Residue changes at the interface between a three-helix minibinder and a tetratricopeptide repeat protein from Dialister

The target was a tetratricopeptide repeat protein from Dialister, possibly one domain of a longer chain. Tetratricopeptide repeats are built from paired helices that stack side by side.

Target sequence: MNLGGKQKAFNLTQRGLCYRELNENKKAEADYQEALRLQPDETLAYIGLGNIYNEAGDYDRAIGIYEKGLAAAKEEDKGMILNNLGFTYKEKGDYTKALEILTEGIQKYPNHAETWRSRAQTFDAMGQPEKGIPDMDEFLKRKPGDARSYRFRATLYEKTGKKDLAEKDREKAEALEKGRKQP

The binder was a minibinder of 71 residues.

Starting design: MSRRYSRKELIELLVEAIDRFLDDDTDAIEEIREIAVELMRMSDDDSFVAFLEGFLEFLDKKDKEADDDDR

Computed backbone of the complex, before any changes:
């Protein structure tokens, strides 16, 4: 029996994600590319390809892949793609474009929490950590269990002279980390 | 199959099970479920856990579609 093209594309995308966890990026790339040939709207395959290129420092290829994904995606997936696109512009050092893309993502898809964090990271990279604190407040409203983000907001508080708030965030992060490791 | 596999070994087994599913061996579905559940128990990586949850939801949806079609 043969799998349908949509089901095969999904399975190839899942195998690609497994290959990424195994550090076999060439095999992952091949799986994502075949998934997109079979099903051009497979959002996770666009994300996977873009992430491979971004991690390799090939930001222009990553941007091109994310833009193709944005054109092909369902409305519900666009917030995720905008976040990855904006994050890649930040990694490229184009902070003006990163802020433009991430602000669009926040405006249109405010419940995609990661976009708030990416904009905070962009402000921090620009040397403007105070502007990132409200964005981290919005992220942590949506993801109150994310220990690493409390630690990140603590670094913003330190950079802005708010040592008491930084210590509170570190204590919260430590408590969350202990809860995950308990049997 | 519940002990002594490392995370890497389980991911390699998952690749092999997905290979069989890609070759139309639908009996691999239950193996994929078992491996994914075990990986979720041992993973601290939220994005990898979310990936595994999505995979399990996809497999569960296929079971429900089969049940609905039987009516």
């Amino acid at each position: 029996m043969n799998l349908g093209g949509k089901q095969k594309a999904f399975n190839l995308t899942q195998r690609g994600l497994c290959y990424r966890e195994l550090n076999e990026n060439k095999k992952a790339e091949a799986d994502y590319q075949e998934a997109l040939r079979l099903q051009p709207d497979e959002t996770l395959a666009y994300i996977g390809l873009g992430n491979i290129y971004n991690e390799a420092g090939d930001y222009d290829r990553a941007i091109g892949i994310y833009e193709k994904g944005l054109a092909a995606a369902k409305e519900e997936d666009k917030g995720m793609i905008l976040n990855n696109l904006g994050f890649t512009y930040k990694e490229k050092g184009d902070y003006t474009k990163a802020l433009e893309i991430l602000t669009e993502g926040i405006q249109k898809y405010p419940n995609h929490a990661e976009t708030w964090r990416s904009r905070a990271q962009t402000f921090d990279a620009m040397g403007q950590p105070e502007k990132g604190i409200p964005d981290m407040d919005e992220f942590l409203k949506r993801k109150p269990g994310d220990a690493r983000s409390y630690r990140f907001r603590a670094t913003l508080y330190e950079k802005t002279g708010k040592k008491d708030l930084a210590e509170k965030d570190r204590e919260k992060a430590e408590a969350l980390e202990k809860g995950r490791k308990q049997p | 199959m519940s002990r002594r596999y490392s995370r890497k070994e389980l991911i390699e087994l998952l690749v092999e099970a997905i290979d069989r599913f890609l070759d139309d061996d639908t009996d691999a579905i239950e193996e994929i479920r078992e491996i994914a559940v075990e990986l979720m128990r041992m993973s601290d990586d939220d994005s990898f856990v979310a990936f595994l949850e999505g995979f399990l939801e996809f497999l569960d949806k296929k079971d429900k579609e089969a049940d609905d079609d039987d009516r």

All structures and all changes in binding described here were computed by a model; none was measured. In the starting pose, the binder's first and third helices lay against the N-terminal part of the target, mostly the helical residues Gln7 to Leu22, with the target's Met1 to Leu3 loop at one edge. From the binder's first helix, Ile11, Leu14, Val15, Ile18, Phe21 and Leu22 supplied a largely nonpolar face, while Arg7 and Asp19 formed salt bridges with the target's Glu21 and Arg15. From its third helix, Phe48, Phe51, Phe55 and Phe58 formed an aromatic row running from the target's Glu21 to Gln7 and Phe10, with Lys62 at the end beside Gln7. Asp24, in a binder loop, sat near the target's Asn2. Each mutant below was compared with the parent, meaning the best design up to that point.

The first mutant combined two swaps, Ile11→Trp and Phe58→Ala. In the parent, Ile11 packed against the target's Cys18, Glu21 and Leu22, and Phe58 against Gln7 and Phe10. Computed binding went down sharply, and the parent was kept. Trp11 still met the same three target residues, but Ala58 retained only Phe10, and the whole pose moved. A bulkier side chain at 11 and a lost aromatic ring at 58 may both have contributed; the pair cannot be separated.

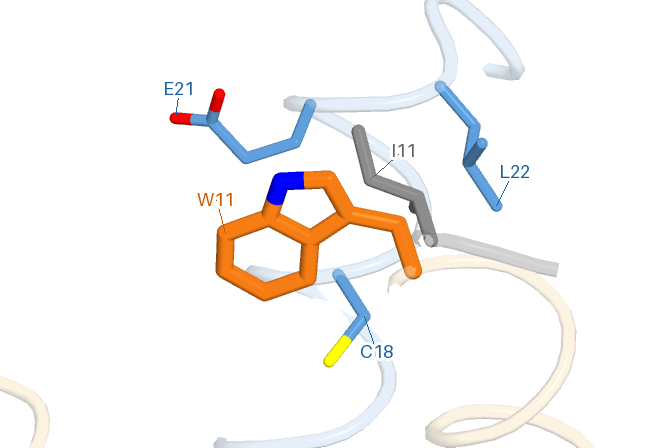
Close-up of Ile11→Trp, with the old side chain in gray, the new one in orange and the target's Cys18, Glu21 and Leu22 in blue. In every panel, a dashed line is a polar contact in that particular model; the text counts only contacts that most of the models share.

The next mutant carried a single swap, Asp19→Thr. Asp19 of the binder had formed a salt bridge with the target's Arg15. The modelled interface improved, and this mutant became the parent. Thr19 replaced the charge pair with a hydrogen bond to the same arginine. The side chain therefore stayed engaged without its negative charge, though the contacts alone do not explain why that should be better.

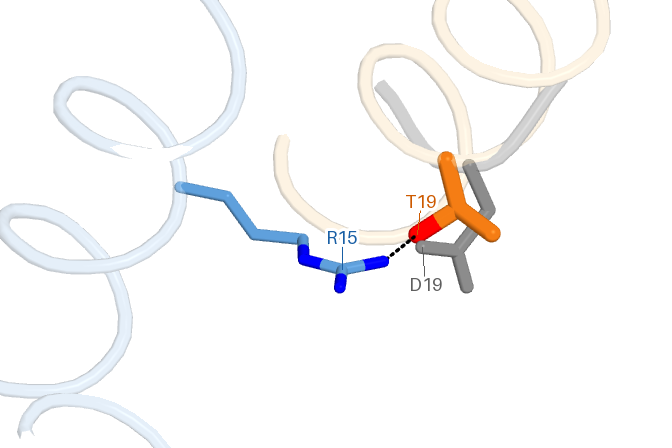
Close-up of Asp19→Thr beside the target's Arg15.

With Thr19 in place, Leu14→Val and Asp24→Tyr were tried together. Leu14 packed on the target's Cys18, while Asp24 no longer had a lasting contact. The double swap was predicted to weaken binding severely, so the parent stood. Val14 still reached Cys18 and Tyr24 only grazed Gln7 and Asn11, but the pose shifted, and the binder's Phe21, Phe48 and Phe51 each lost a contact. The likely cause was this wider displacement, which neither swap can be singled out for.

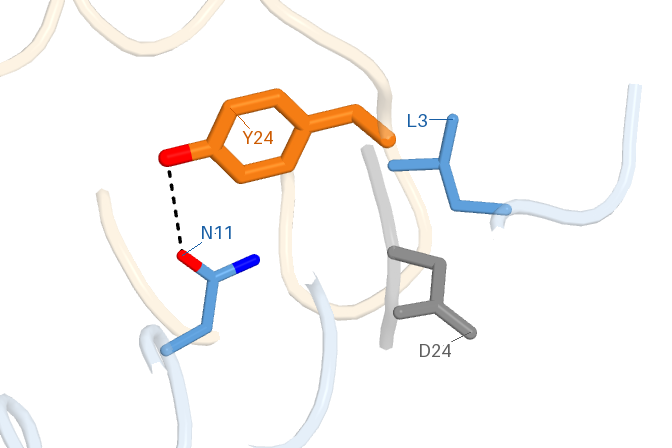
Close-up of Asp24→Tyr, with the old binder laid onto the new pose and the target's Leu3 and Asn11 drawn.

Leu22→His and Phe48→Met were then made together. Leu22 lay against the target's Lys8, Asn11, Leu12 and Arg15, and Phe48 against Glu21. Predicted binding was weaker, and the parent was retained. His22 lost Arg15 but kept the other three contacts; Met48 stayed on Glu21, and the binder's Phe21 gained Gln7. A more polar ring may have suited the nonpolar part of the Leu22 site less well, but the Met48 swap could also have played a part.

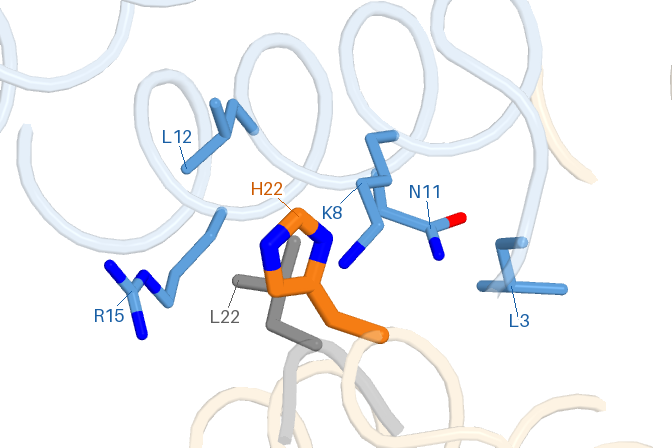
Close-up of Leu22→His with the target's Leu3, Lys8, Asn11, Leu12 and Arg15.

Another double mutant paired Asp24→Gln with Phe51→Leu. Asp24 had no lasting contact, whereas Phe51 packed on the target's Gln14, Leu17 and Cys18. Computed binding was essentially unchanged, and the parent was not replaced. Gln24 picked up the target's Met1, and Leu51 gave up Gln14 and Cys18 but held Leu17 and reached Leu44. Leucine is also nonpolar, which may be why the site tolerated it in this combination.

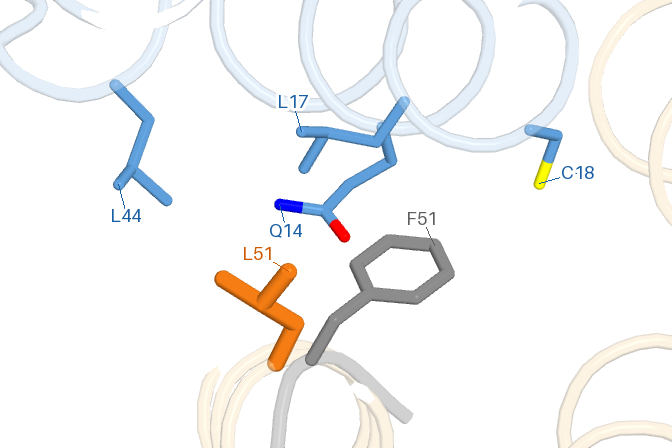
Close-up of Phe51→Leu with the target's Gln14, Leu17, Cys18 and Leu44.

In the following mutant, Asp24→Gly accompanied Lys62→Arg. Asp24 again contributed no lasting contact, and Lys62 made a hydrogen bond to the target's Gln7. The modelled interface neither improved nor deteriorated appreciably, so the parent remained. Gly24 was equally without a partner, while Arg62 lay against Gln7 without the hydrogen bond. Both swaps left the main nonpolar contacts alone, which fits the flat result.

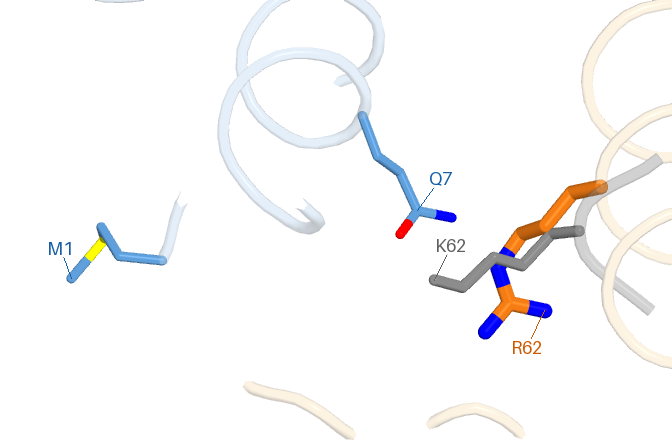
Close-up of Lys62→Arg with the target's Met1 and Gln7.

Val15→Pro was combined with Phe51→Leu. Val15 sat in the middle of the first helix against the target's Arg15 and Tyr19; Phe51 covered Gln14, Leu17 and Cys18. The pair was expected to reduce affinity greatly, and the parent was kept. The model could not place this mutant with confidence, so its new contacts cannot be read. Proline disfavors the interior of a helix, and Leu51 had already appeared in a mutant with unchanged binding, so Pro15 is the likelier culprit, though not a proven one.

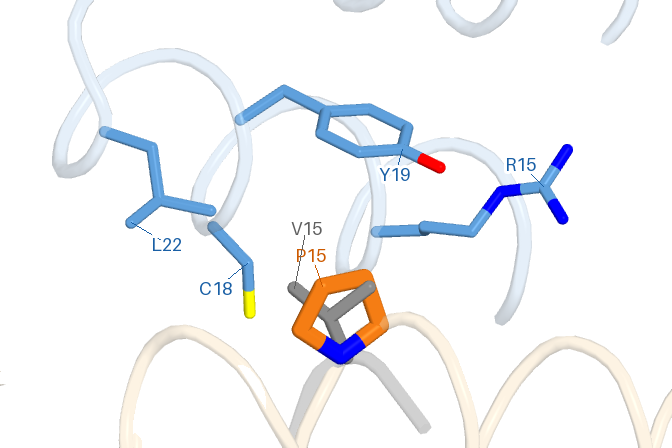
Close-up of Val15→Pro with the target's Arg15, Cys18, Tyr19 and Leu22.

Asp24→Lys and Phe55→Met came next. Asp24 had no settled partner, and Phe55 packed between the target's Phe10 and Gln14. Predicted binding fell, and the parent carried on. Lys24 found no lasting contact either, and Met55 kept Gln14 but lost Phe10. Losing an aromatic ring next to the target's phenylalanine is a plausible reason, although the charge reversal at 24 was not tested separately.

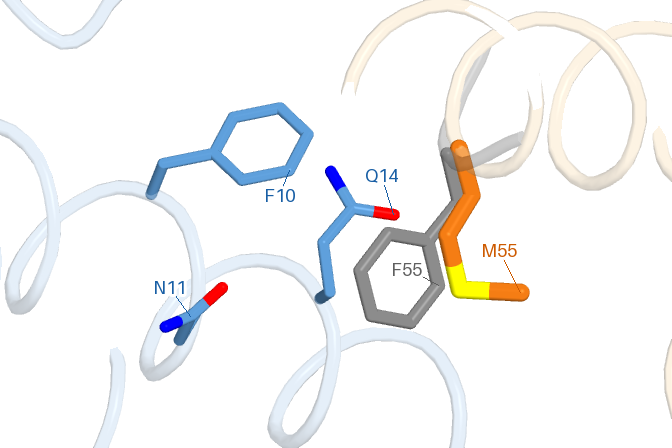
Close-up of Phe55→Met with the target's Phe10, Asn11 and Gln14.

A single swap, Val15→Trp, returned to the residue facing the target's Arg15 and Tyr19. Computed binding dropped steeply, leaving the parent in place. No reliable docked arrangement emerged, so there were no new contacts to interpret. Tryptophan is far larger than valine, and the likeliest explanation is that this closely packed position lacked room for it.

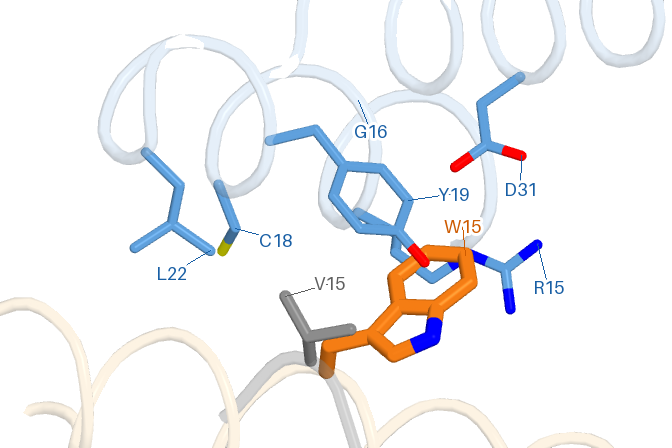
Close-up of Val15→Trp, with the mutant laid onto the earlier design's pose and the target's Arg15, Gly16, Cys18, Tyr19, Leu22 and Asp31 drawn.

At the same position, Val15→Ile made a much smaller change to the side chain that packed on the target's Arg15 and Tyr19. Affinity was predicted to stay about level, and the parent was unchanged. Ile15 kept both contacts and added Cys18, while the neighboring Glu12 of the binder lost its contact with Leu22. The gain and the loss may have offset each other.

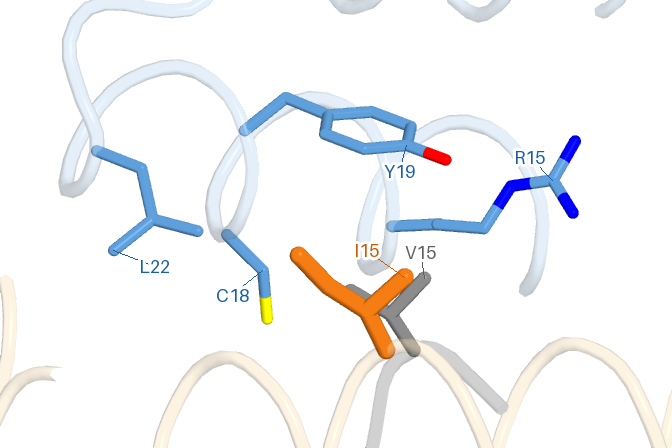
Close-up of Val15→Ile with the target's Arg15, Cys18, Tyr19 and Leu22.

Lys8→Arg altered a residue near the start of the first helix that only brushed the target's Leu22. The swap left predicted binding much as it was, and the parent was retained. Arg8 made fuller contact with Leu22, but the positive charge was the same and the site was peripheral, so little change was unsurprising.

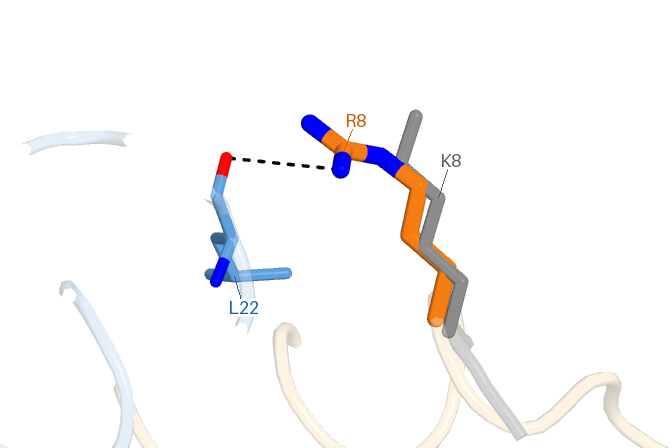
Close-up of Lys8→Arg beside the target's Leu22.

Leu14→Ala shortened the side chain that packed on the target's Cys18. This lone swap was predicted to weaken binding, and the parent was kept. Ala14 scarcely reached Cys18, and the binder's Phe51 lost its own contact there; a new contact between the binder's Asp44 and the target's Arg180 did not compensate. The smaller side chain probably left this nonpolar spot underfilled.

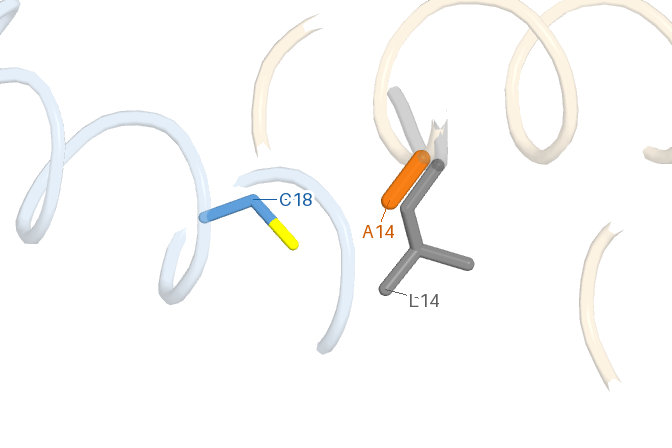
Close-up of Leu14→Ala beside the target's Cys18.

Ile18→Val and Phe48→Asn were introduced together. Ile18 packed on the target's Asn11, Gln14 and Arg15, and Phe48 on Glu21. The modelled interface deteriorated badly, and the parent was not displaced. Val18 held only Asn11, Asn48 hardly met Glu21, and the binder's Phe51 lost Cys18. Reduced nonpolar bulk at both positions is a reasonable explanation, with no way to divide the loss between them.

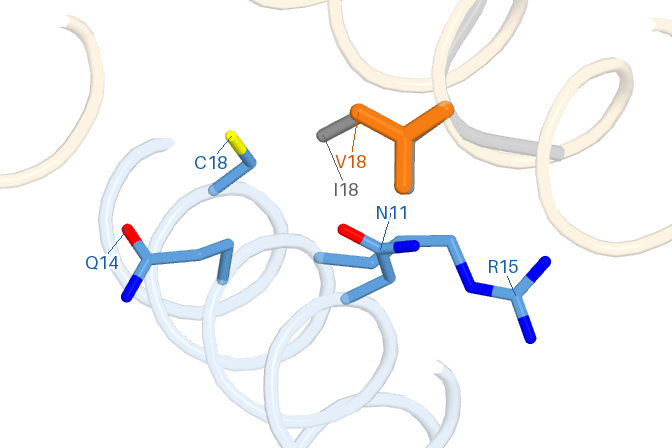
Close-up of Ile18→Val with the target's Asn11, Gln14, Arg15 and Cys18.

Thr19→Trp was joined to Phe55→Arg. Thr19 hydrogen-bonded to the target's Arg15, and Phe55 packed on Phe10 and Gln14. A large drop in affinity was expected from the pair, and the parent stayed. The model settled on no dependable arrangement. Great bulk at 19 and a charge in place of an aromatic ring at 55 are both plausible causes.

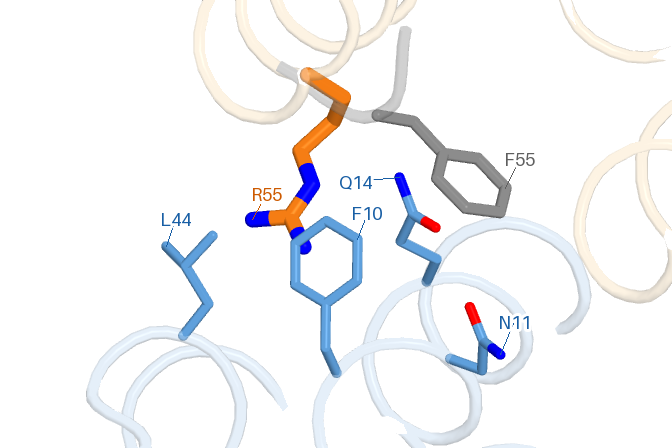
Close-up of Phe55→Arg with the target's Phe10, Asn11, Gln14 and Leu44.

Glu12→Gly removed a side chain that lay on the target's Leu22. Computed binding held steady, and the parent was kept. Gly12 made only a marginal contact with Leu22, and the binder's Asp44 came to rest on the target's Arg180. Glu12 therefore seemed to contribute little, perhaps because a charged group gains little from a leucine.

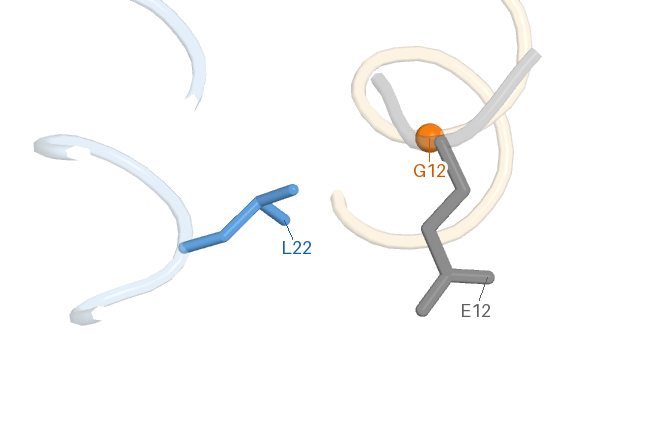
Close-up of Glu12→Gly beside the target's Leu22.

Ile11→Thr and Ile18→Val thinned the first helix at two points. Ile11 touched the target's Cys18, Glu21 and Leu22; Ile18 touched Asn11, Gln14 and Arg15. Predicted binding was much weaker, and the parent remained. Thr11 lost Glu21, Val18 lost Gln14, and the binder's Asp46 came close to the like-charged Asp146 of the target. Less nonpolar surface probably mattered, but the shares of the two swaps are unknown.

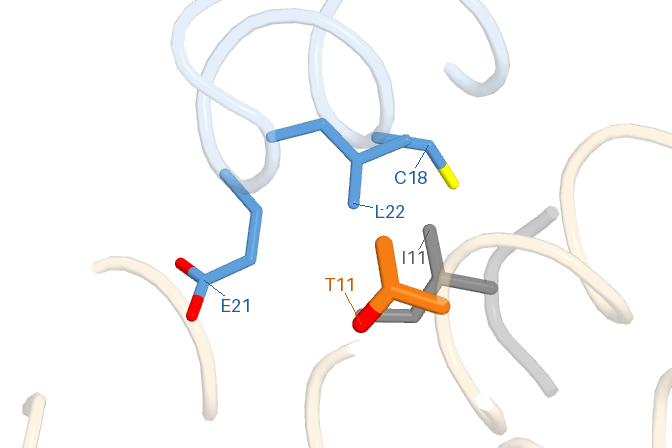
Close-up of Ile11→Thr with the target's Cys18, Glu21 and Leu22.

The last mutant changed two aromatic residues, Phe21→Tyr and Phe55→Tyr. Phe21 packed on the target's Asn11, and Phe55 on Phe10 and Gln14. The pair was predicted to strengthen binding, and it became the parent. Tyr21 kept Asn11 and added Leu3; Tyr55 kept both earlier contacts and added Asn11, including a hydrogen bond to it. Tyrosine preserves the ring and adds a polar hydroxyl, which may suit this mixed surface, though the two swaps were not tested apart.

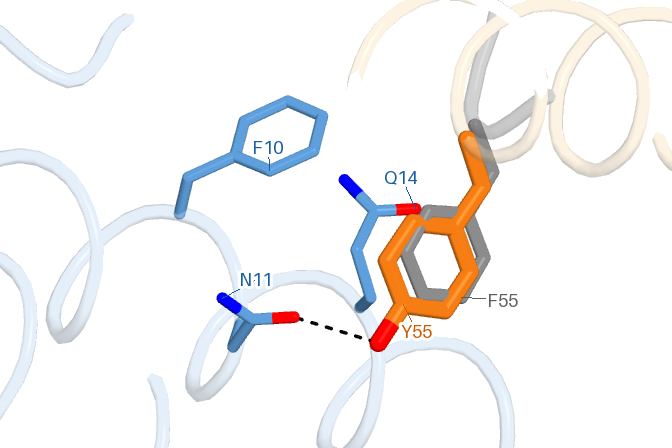
Close-up of Phe55→Tyr with the target's Phe10, Asn11 and Gln14.

That mutant was the best design overall, with Thr19, Tyr21 and Tyr55 replacing the original residues, and its predicted binding was far stronger than that of the starting design.

Final design: MSRRYSRKELIELLVEAITRYLDDDTDAIEEIREIAVELMRMSDDDSFVAFLEGYLEFLDKKDKEADDDDR

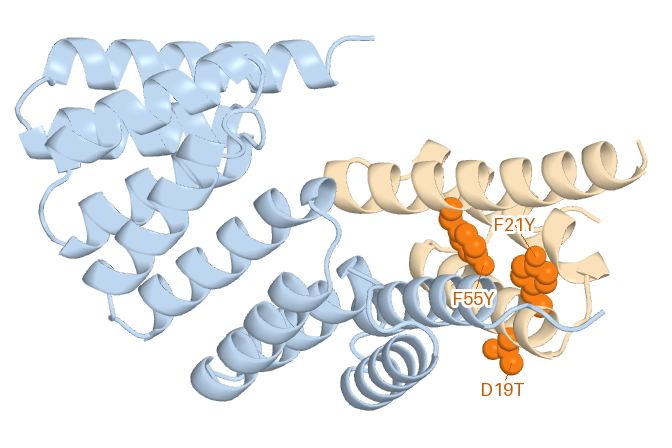
The whole final complex, with the target in pale blue, the binder in pale orange and the side chains that differ from the start as orange spheres.

Taken together, the predictions favor a binder that lays a nonpolar helix face along the target's Asn11 to Leu22. Leu14 is the best-supported position, since trimming it to alanine alone was costly. Position 15 favors a modest branched side chain, valine or isoleucine; tryptophan was strongly disfavored, and proline probably was too. Isoleucine at 11 and 18 and leucine at 22 appear worth keeping, although their replacements were tested only in combinations. At 19, a small residue able to hydrogen-bond to the target's Arg15 was preferred to aspartate.

On the third helix, the predictions favor an aromatic residue at 55, and tyrosine's hydrogen bond to Asn11 looks useful beside Phe10; methionine and arginine there both accompanied losses. Phe48 and Phe58 are prudent to retain, while position 51 may accept leucine. Positions 8 and 12 seem permissive, as does 62 for a lysine-to-arginine swap, and 24 showed no clear preference. What to avoid, on these predictions, is excess bulk at 15, lost nonpolar bulk at 14, and, more tentatively, polar or shortened side chains elsewhere along the central face.